# Designing a minibinder for a protein adenylyltransferase

The target is a protein adenylyltransferase from an unclassified member of Candidatus Micrarchaeota.

Target sequence: MDRLASKLAPVFRQFGVTRASIFGSWARGEQKKCSDVDLLAEIPGSLLDVARLELAAEKRLRKSVDVLTYGGIDPLLKNRILGEEVRII

Starting binder sequence: SSRSERRELVSRFIALMESRFDIRSLPNKEARKAFRLFLVEIVDALESGDDIDPKDILRELKRIFDGYSRDSEHSRAVFAELYESLAKIVRQ

Backbone model:
């Protein structure tokens, strides 16, 4: 079972995450153990809810996590990120 | 001021920051993480009943922007107006 997806399932339920993917080095299989986890998420709510999701994910994974929302992707990077994303829910 | 008044101030801070601040204007991951931690720590402290001096909040916000935001004249203008708006709230 995918360890990232199973560890994050309770966090996703807590914050109402309806869609989530990994991108970056973890999606490409190029990660090191200390690599940041780049998480793309669809979440209801505000900037505070995204911040709380990020911190909860970091606690759960014991790794640095950077959360972006689908609406918050830098337009210059959008094709790259969406082209490499790996769905986890 | 009372705890109720401080909670109202924090609610106004959060609403103002969410309406006026684009997280993408911060230059890098470290800046975004510092800002997100700052937001959560403020709200968590007030929700737990801790007493927080709003002036300390303003000082920390300024430090974050001074240390990380160099992107553009537009970003600096938005920060200045955000800071002034928050400072007016604190002075009440």
């Amino acid at each position: 079972m995918d360890r990232l997806a199973s560890k994050l399932a309770p966090v996703f339920r807590q914050f109402g995450v309806t869609r989530a993917s990994i991108f970056g080095s973890w999606a490409r299989g190029e990660q090191k153990k200390c690599s940041d986890v780049d998480l793309l998420a669809e979440i209801p709510g505000s900037l505070l809810d995204v911040a709380r999701l990020e911190l909860a994910a970091e606690k759960r994974l014991r790794k640095s996590v950077d959360v972006l929302t689908y609406g918050g992707i830098d337009p210059l990077l959008k094709n790259r990120i969406l082209g490499e994303e790996v769905r986890i829910i | 001021s009372s705890r109720s008044e401080r909670r109202e101030l924090v609610s106004r801070f959060i609403a103002l920051m969410e309406s006026r601040f684009d997280i993408r204007s911060l230059p890098n991951k470290e800046a975004r993480k510092a800002f997100r931690l700052f937001l959560v720590e403020i709200v968590d402290a007030l929700e737990s009943g801790d007493d927080i001096d709003p002036k300390d909040i303003l000082r920390e916000l300024k430090r974050i922007f001074d240390g990380y935001s160099r992107d553009s004249e537009h970003s600096r203008a938005v920060f200045a107006e955000l800071y002034e708006s928050l400072a007016k709230i604190v002075r009440q």

All structures and all effects on binding described here are computed predictions, not measurements.

## The binder's second helix and the loop before it

With Lys33→Leu, the binder is predicted to bind the target less tightly. Lys33, on the binder's second helix, forms salt bridges with the target's Glu54 and Glu58 and a hydrogen bond to the backbone of Val65. A leucine side chain can do none of this, and the candidate has no reliable placement on the target. This acidic patch seems to need a positive partner, and the starting binder remains the working design.

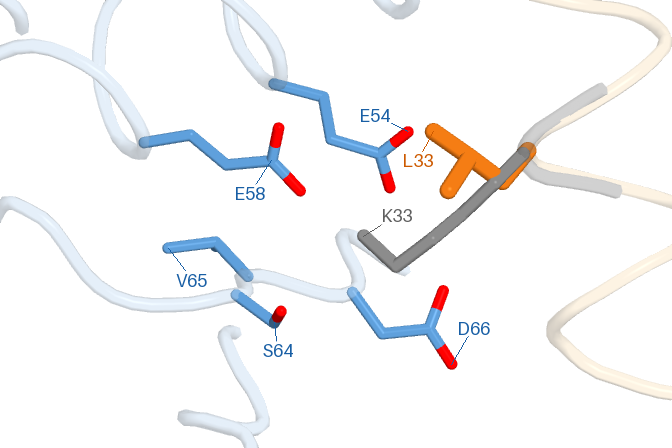
Lys33→Leu near the target's Glu54, Glu58 and Val65, with the old side chain in gray, the new one in orange and target residues in blue. These views use one predicted model apiece and draw its polar contacts as dashes; the discussion ignores those that don't recur across predictions.

With Phe21→Tyr, the predicted affinity rises sharply. Neither ring at this loop position makes a lasting contact with the target. Elsewhere, binder Arg32 comes to rest against target Leu68, while binder Glu18 loses its hydrogen bond to target Ser46 and binder Val40 leaves target Ala51. These shifts do not explain so large a gain, though the added hydroxyl might help settle the loop. This candidate becomes the working design.

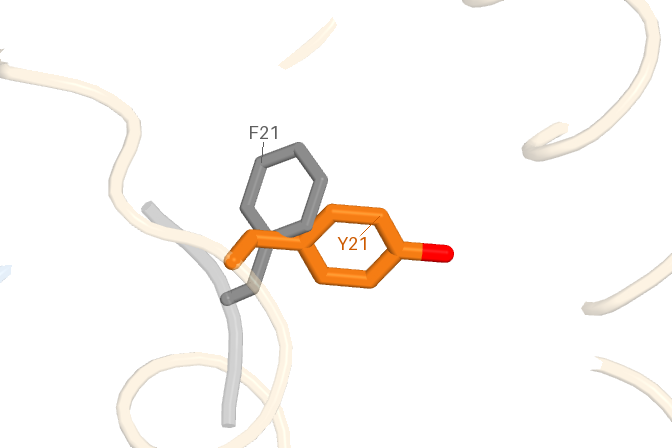
Phe21→Tyr, with no target residue near enough to be drawn.

Once Glu18→Ser + Ser19→Arg + Pro27→Lys is introduced, binding is expected to fall far below that of the working design. Glu18, on the first helix, now lies against the target's Leu47 and hydrogen-bonds to its backbone. Binder Ser19 has no regular partner, and Pro27, in the loop, only grazes target Asp74. The candidate does not dock convincingly. Serine may be too short to replace Glu18, but the three edits cannot be separated.

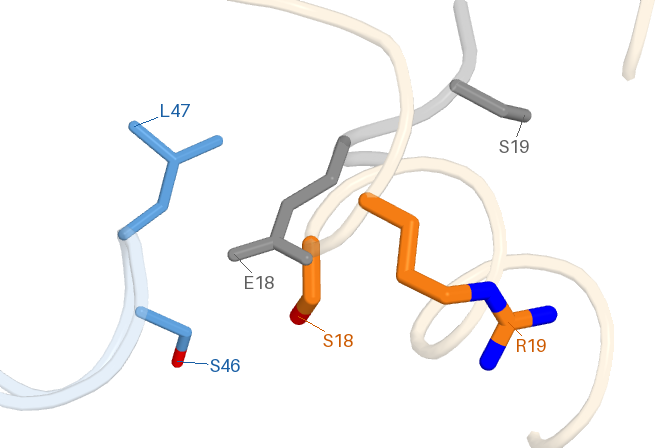
Glu18→Ser and Ser19→Arg beside the target's Ser46 and Leu47.

## The face that meets the target's helix and strand

Phe13→Leu + Ile14→Val + Arg36→Lys makes the modelled binder stick less tightly. Arg36 is central to the second helix: it lies against the target's Ala51 and Glu54, forms salt bridges with Glu54 and Asp66, and hydrogen-bonds to the backbone of Val67. Lysine keeps the salt bridges and adds contact with target Leu47, but here misses the backbone bond. On the first helix, the shorter Val14 no longer reaches target Leu48, and position 13 stays out of contact.

Binder Leu39 and Val40 gain contact with target Leu48 and Ala51 respectively, while binder Arg32 leaves Leu68. Any of the losses could contribute, and none of the edits is kept.

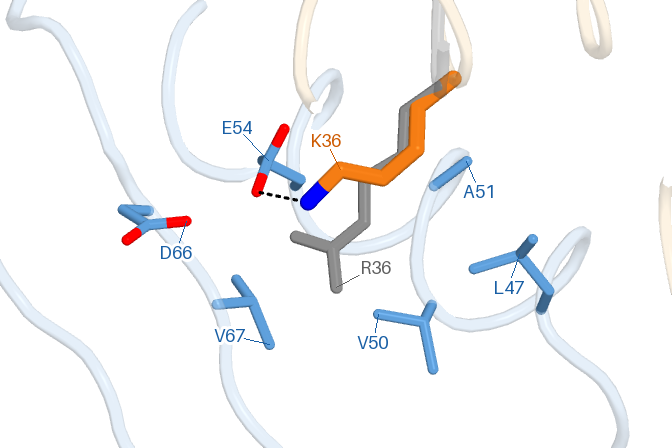
Arg36→Lys among the target's Leu47, Ala51, Glu54, Asp66 and Val67.

With Phe35→Leu + Val43→Ile + Glu47→Val, the binder is expected to bind much less tightly. All three sit on the second helix. Phe35 brushes the target's Leu47, Val43 rests against its Leu48, and the binder's Glu47 pairs with its Arg52. Valine cannot form that salt bridge, and the other edits reshape the surface offered to the two leucines. No dependable complex emerges, and either kind of change could be responsible.

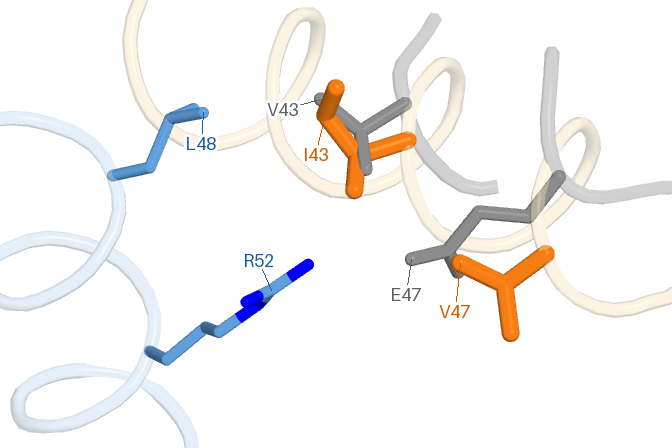
Val43→Ile and Glu47→Val facing the target's Leu48 and Arg52.

With Arg36→Lys + Leu37→Arg + Val78→Ala, the predicted affinity stays about where it was. This time Lys36 reproduces all of the arginine's contacts, including the backbone bond to target Val67. Arg37 gives up the leucine's contact with target Leu55, and position 78, on the fourth helix, is off the interface. Binder Val40 regains target Ala51 as binder Ile23 loses target Leu47. Lysine therefore looks adequate at 36, and the Leu37 contact looks dispensable. The working design is unchanged.

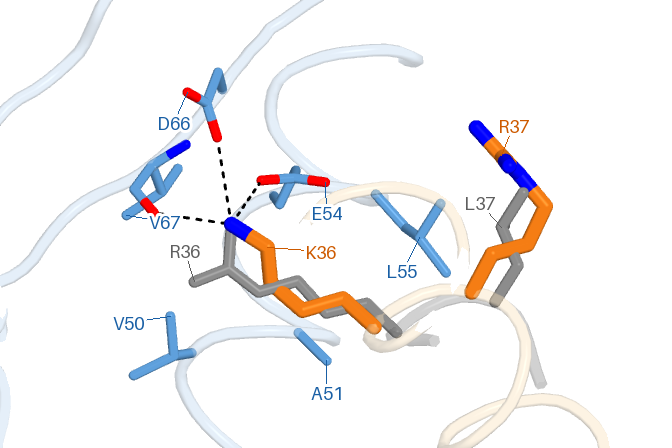
Arg36→Lys and Leu37→Arg near the target's Ala51, Glu54, Leu55 and Asp66.

Once Arg36→Ile is made on its own, binding is expected to decrease steeply. Isoleucine is short, branched and uncharged, so it can neither bridge the target's Glu54 and Asp66 nor offer a side-chain hydrogen bond to Val67. The binder's position becomes uncertain. The comparison with lysine suggests that this site requires a positive charge at the end of a long, flexible chain.

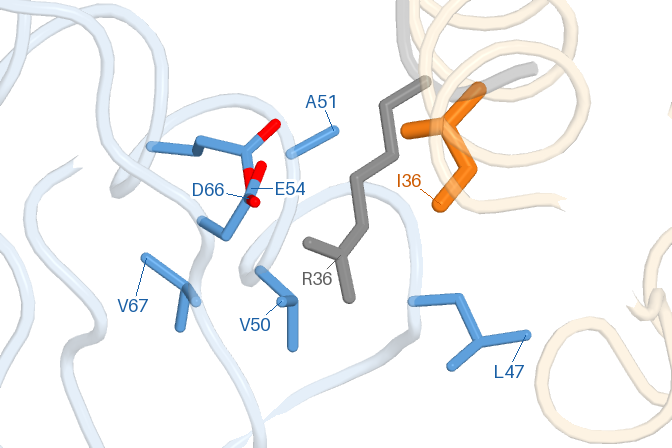
Arg36→Ile near the target's Ala51, Glu54, Asp66 and Val67.

Put simply, Val10→Pro + Glu18→Leu + Arg36→Lys makes the binder stick far less tightly in the prediction. Lys36 again keeps the arginine's contacts, so suspicion falls on the first helix. Leu18 still touches the target's Leu47 but cannot hydrogen-bond to its backbone. Pro10 loses the valine's faint contact with target Leu48, and proline, lacking an amide hydrogen, tends to disrupt helices. Binder Ile23 also slips away from Leu47. The candidate is set aside.

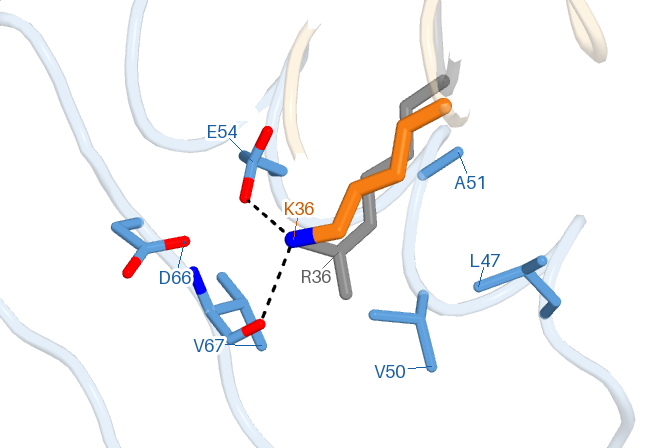
Arg36→Lys with the target's Leu47, Ala51, Glu54, Asp66 and Val67.

## The flanks of the interface

With Arg24→Tyr + Lys29→Tyr + Leu37→His, the binder is predicted to bind far less tightly. Binder Arg24, in the loop, lies against target Gly72, and Leu37 against target Leu55. Lys29, early in the second helix, forms salt bridges with the target's Asp36 and Asp38 and touches Asp66. The candidate finds no well-defined binding position. Removing the charge that faces these aspartates is a plausible cause, although it is not tested alone.

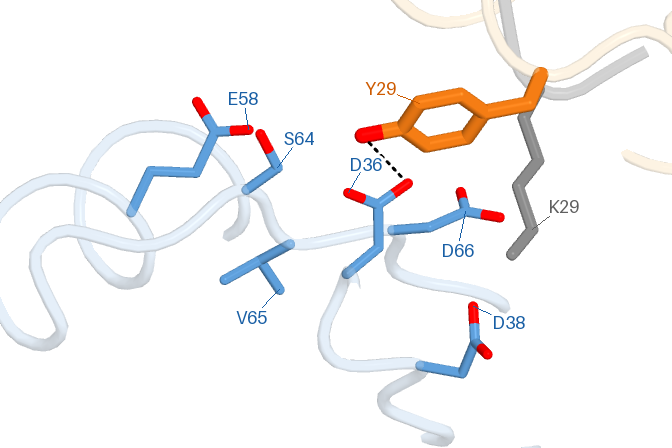
Lys29→Tyr beside the target's Asp36, Asp38 and Asp66.

With Leu37→Trp, the computed affinity falls sharply. Tryptophan still touches the target's Leu55, but distant contacts change: binder Glu18 trades its bond to the Leu47 backbone for one to Ser46, and binder Arg32 leaves target Leu68. Since flexible arginine appears tolerated at 37, the trouble may be the bulky, rigid ring nudging the binder out of position. A larger hydrophobic side chain does not automatically improve a hydrophobic contact.

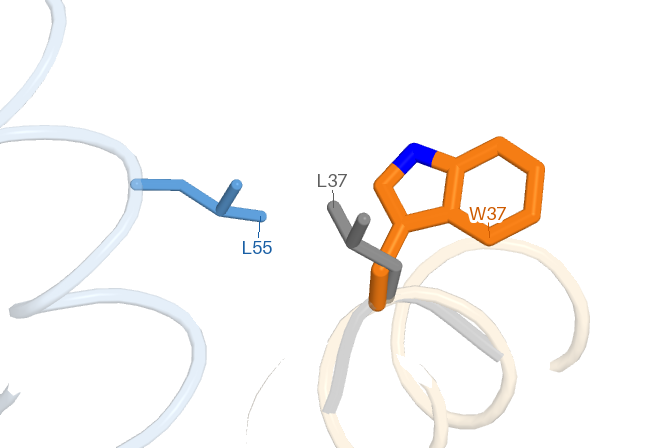
Leu37→Trp next to the target's Leu55.

Once Ile14→Ser + Lys33→Pro + Phe35→Tyr is introduced, binding is expected to decrease greatly. Serine removes the nonpolar side chain that meets target Leu48, and tyrosine adds a hydroxyl near target Leu47. Proline removes the charge facing the target's Glu54 and Glu58 and may also distort the second helix. No trustworthy complex is obtained. The result agrees with Lys33→Leu, though all three edits may contribute.

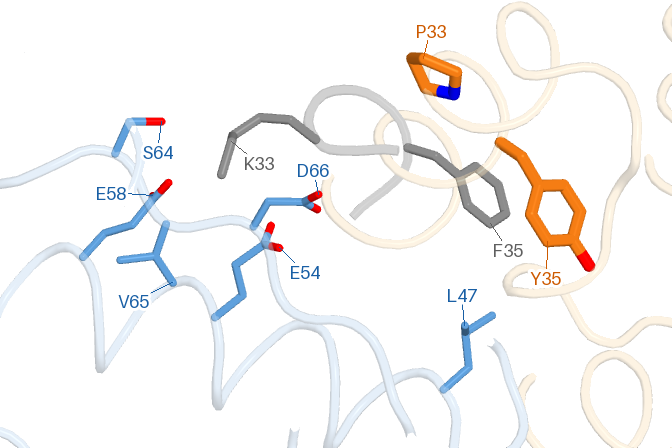
Lys33→Pro and Phe35→Tyr, laid onto the earlier design's pose, near the target's Leu47, Glu54 and Glu58.

Glu18→Arg alone makes the modelled binder stick much less tightly, leaving it without a settled position. Glutamate can accept a hydrogen bond from the backbone amide of target Leu47, whereas the arginine side chain is a donor. Serine and leucine at 18 also belong to candidates predicted to be much weaker. Together, these results suggest that the site needs an acceptor with enough reach.

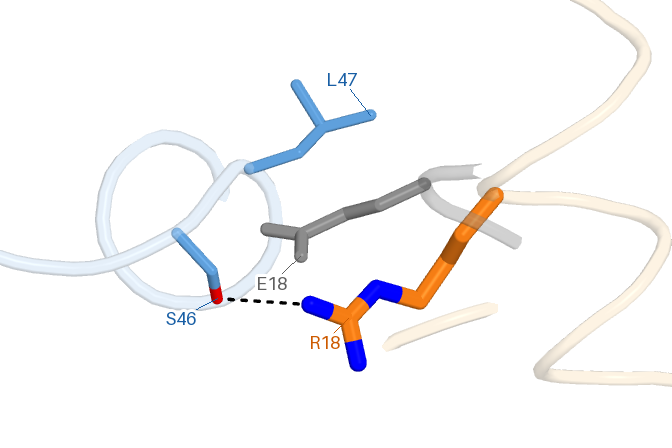
Glu18→Arg beside the target's Ser46 and Leu47.

## Along the second helix and its neighbours

With Pro27→Lys + Leu37→Arg + Ile42→Val, the binder is predicted to bind more tightly. Lys27 grazes target Asp74 just as proline does, Arg37 makes only light contact with target Leu55, and position 42 touches the target in neither form. Binder Val40 regains target Ala51, while binder Arg32 leaves Leu68. Added positive charge may suit this acidic surface, but the contacts offer no clear explanation and no single edit can be credited. All three enter the working design.

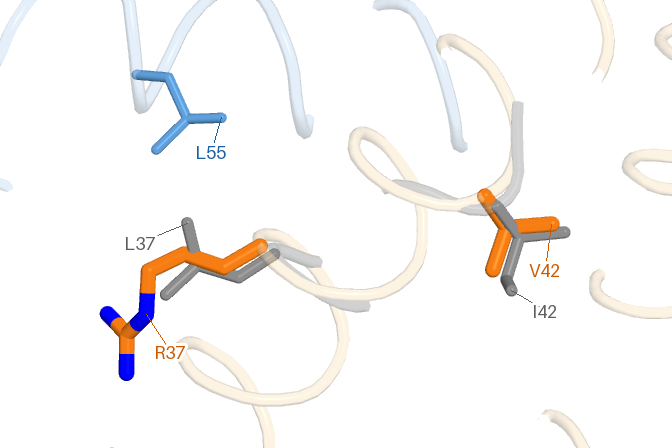
Leu37→Arg and Ile42→Val, with the target's Leu55.

With Arg32→Glu, the predicted affinity drops steeply. Arg32 forms a salt bridge with Asp66 on the target's strand. Glutamate puts a negative charge opposite that aspartate, and the binder no longer docks reliably. Repulsion in place of attraction is the likely reason, and Arg32 stays.

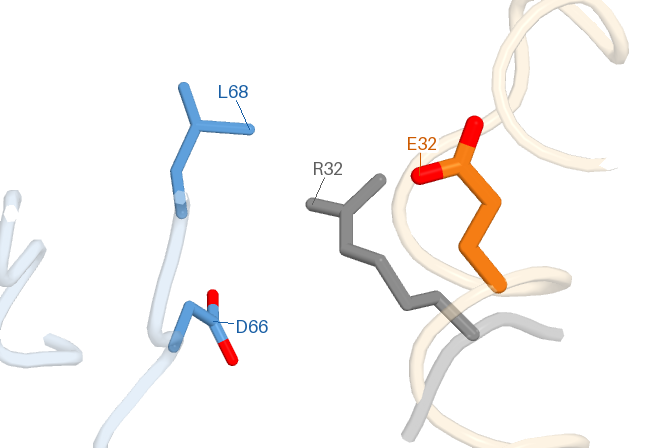
Arg32→Glu facing the target's Asp66 and Leu68.

Once Arg36→Lys + Gly49→Leu + Lys62→Glu is introduced, binding is expected to increase relative to the working design. Lys36 keeps the arginine's contacts and also touches target Leu47. Binder Tyr21 now meets Leu47 too, and binder Leu39 gains target Leu48, so the two leucines appear better covered. Positions 49, in a loop, and 62, on the third helix, stay out of contact and could act through the binder's fold. Lys36 has appeared with mixed outcomes, so the gain belongs to the combination, which becomes the working design.

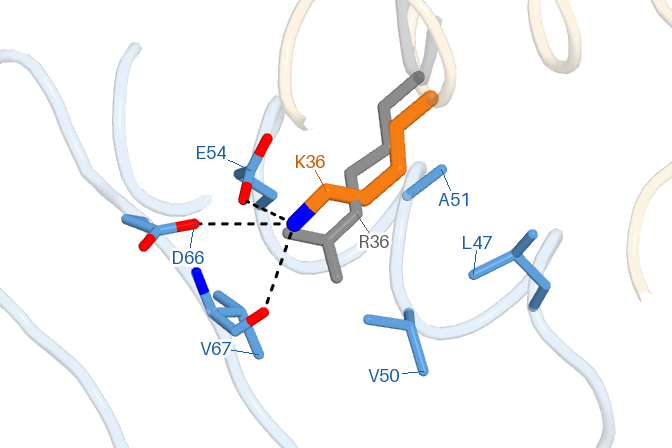
Arg36→Lys near the target's Leu47, Ala51, Glu54, Asp66 and Val67.

Put simply, Tyr21→Ile + Phe35→Trp + Leu39→Tyr is predicted to make the binder stick far less tightly. Ile21 and Trp35 both lose contact with the target's Leu47, although Tyr39 still meets Leu47 and Leu48. The first helix suffers too: Ile14 leaves target Leu48, and Glu18 loses its contact with Ser46 and its bond to the Leu47 backbone. A new contact between binder Val40 and target Arg52 does not compensate. The larger rings may crowd a closely fitted patch, and the edits are discarded.

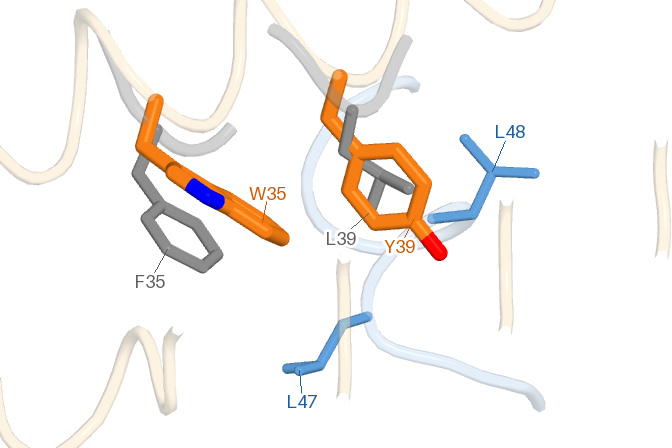
Leu39→Tyr and Phe35→Trp against the target's Leu47 and Leu48.

## What the target wants from a binder

The best design carries Phe21→Tyr + Pro27→Lys + Arg36→Lys + Leu37→Arg + Ile42→Val + Gly49→Leu + Lys62→Glu. It is predicted to bind far better than the starting binder, with a confidently modelled interface.

Final sequence: SSRSERRELVSRFIALMESRYDIRSLKNKEARKAFKRFLVEVVDALESLDDIDPKDILRELERIFDGYSRDSEHSRAVFAELYESLAKIVRQ

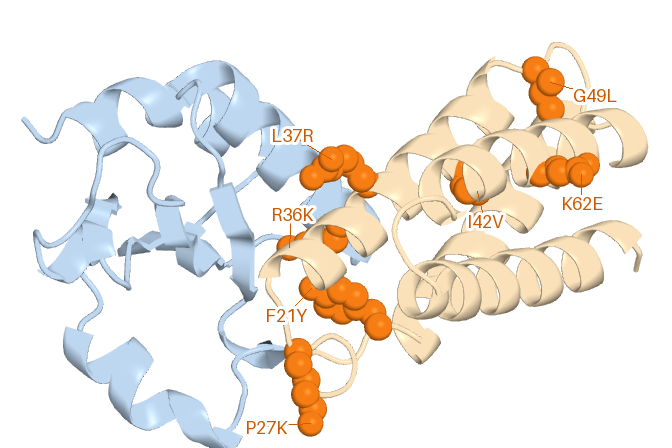
The whole final complex, with the target in pale blue, the binder in pale orange and the side chains that differ from the start as orange spheres.

The predictions favor long, positive side chains along the binder's second helix. Lys29 meets the target's Asp36 and Asp38, Arg32 meets Asp66, and Lys33 meets Glu58 and the Val65 backbone. Lysine or arginine at 36 bridges Glu54 and Asp66 and bonds to the Val67 backbone. Single edits support the need for charge at 32, 33 and 36, while the evidence for 29 is less direct.

They also favor a snug nonpolar surface over the target's Leu47, Leu48, Ala51 and Leu55, supplied by the binder's Ile14, Tyr21, Phe35, Leu39, Val40 and Val43. At its borders, binder Glu18 bonds to the Leu47 backbone, and binder Asp44, never varied, pairs with target Arg52.

The predictions argue against neutral or negative side chains facing the acidic patch, against replacing Glu18, and against tryptophan at 37. With less certainty, because these edits come only in combinations, they also disfavor larger rings at 35 and 39, smaller side chains at 14, and proline within the first two helices.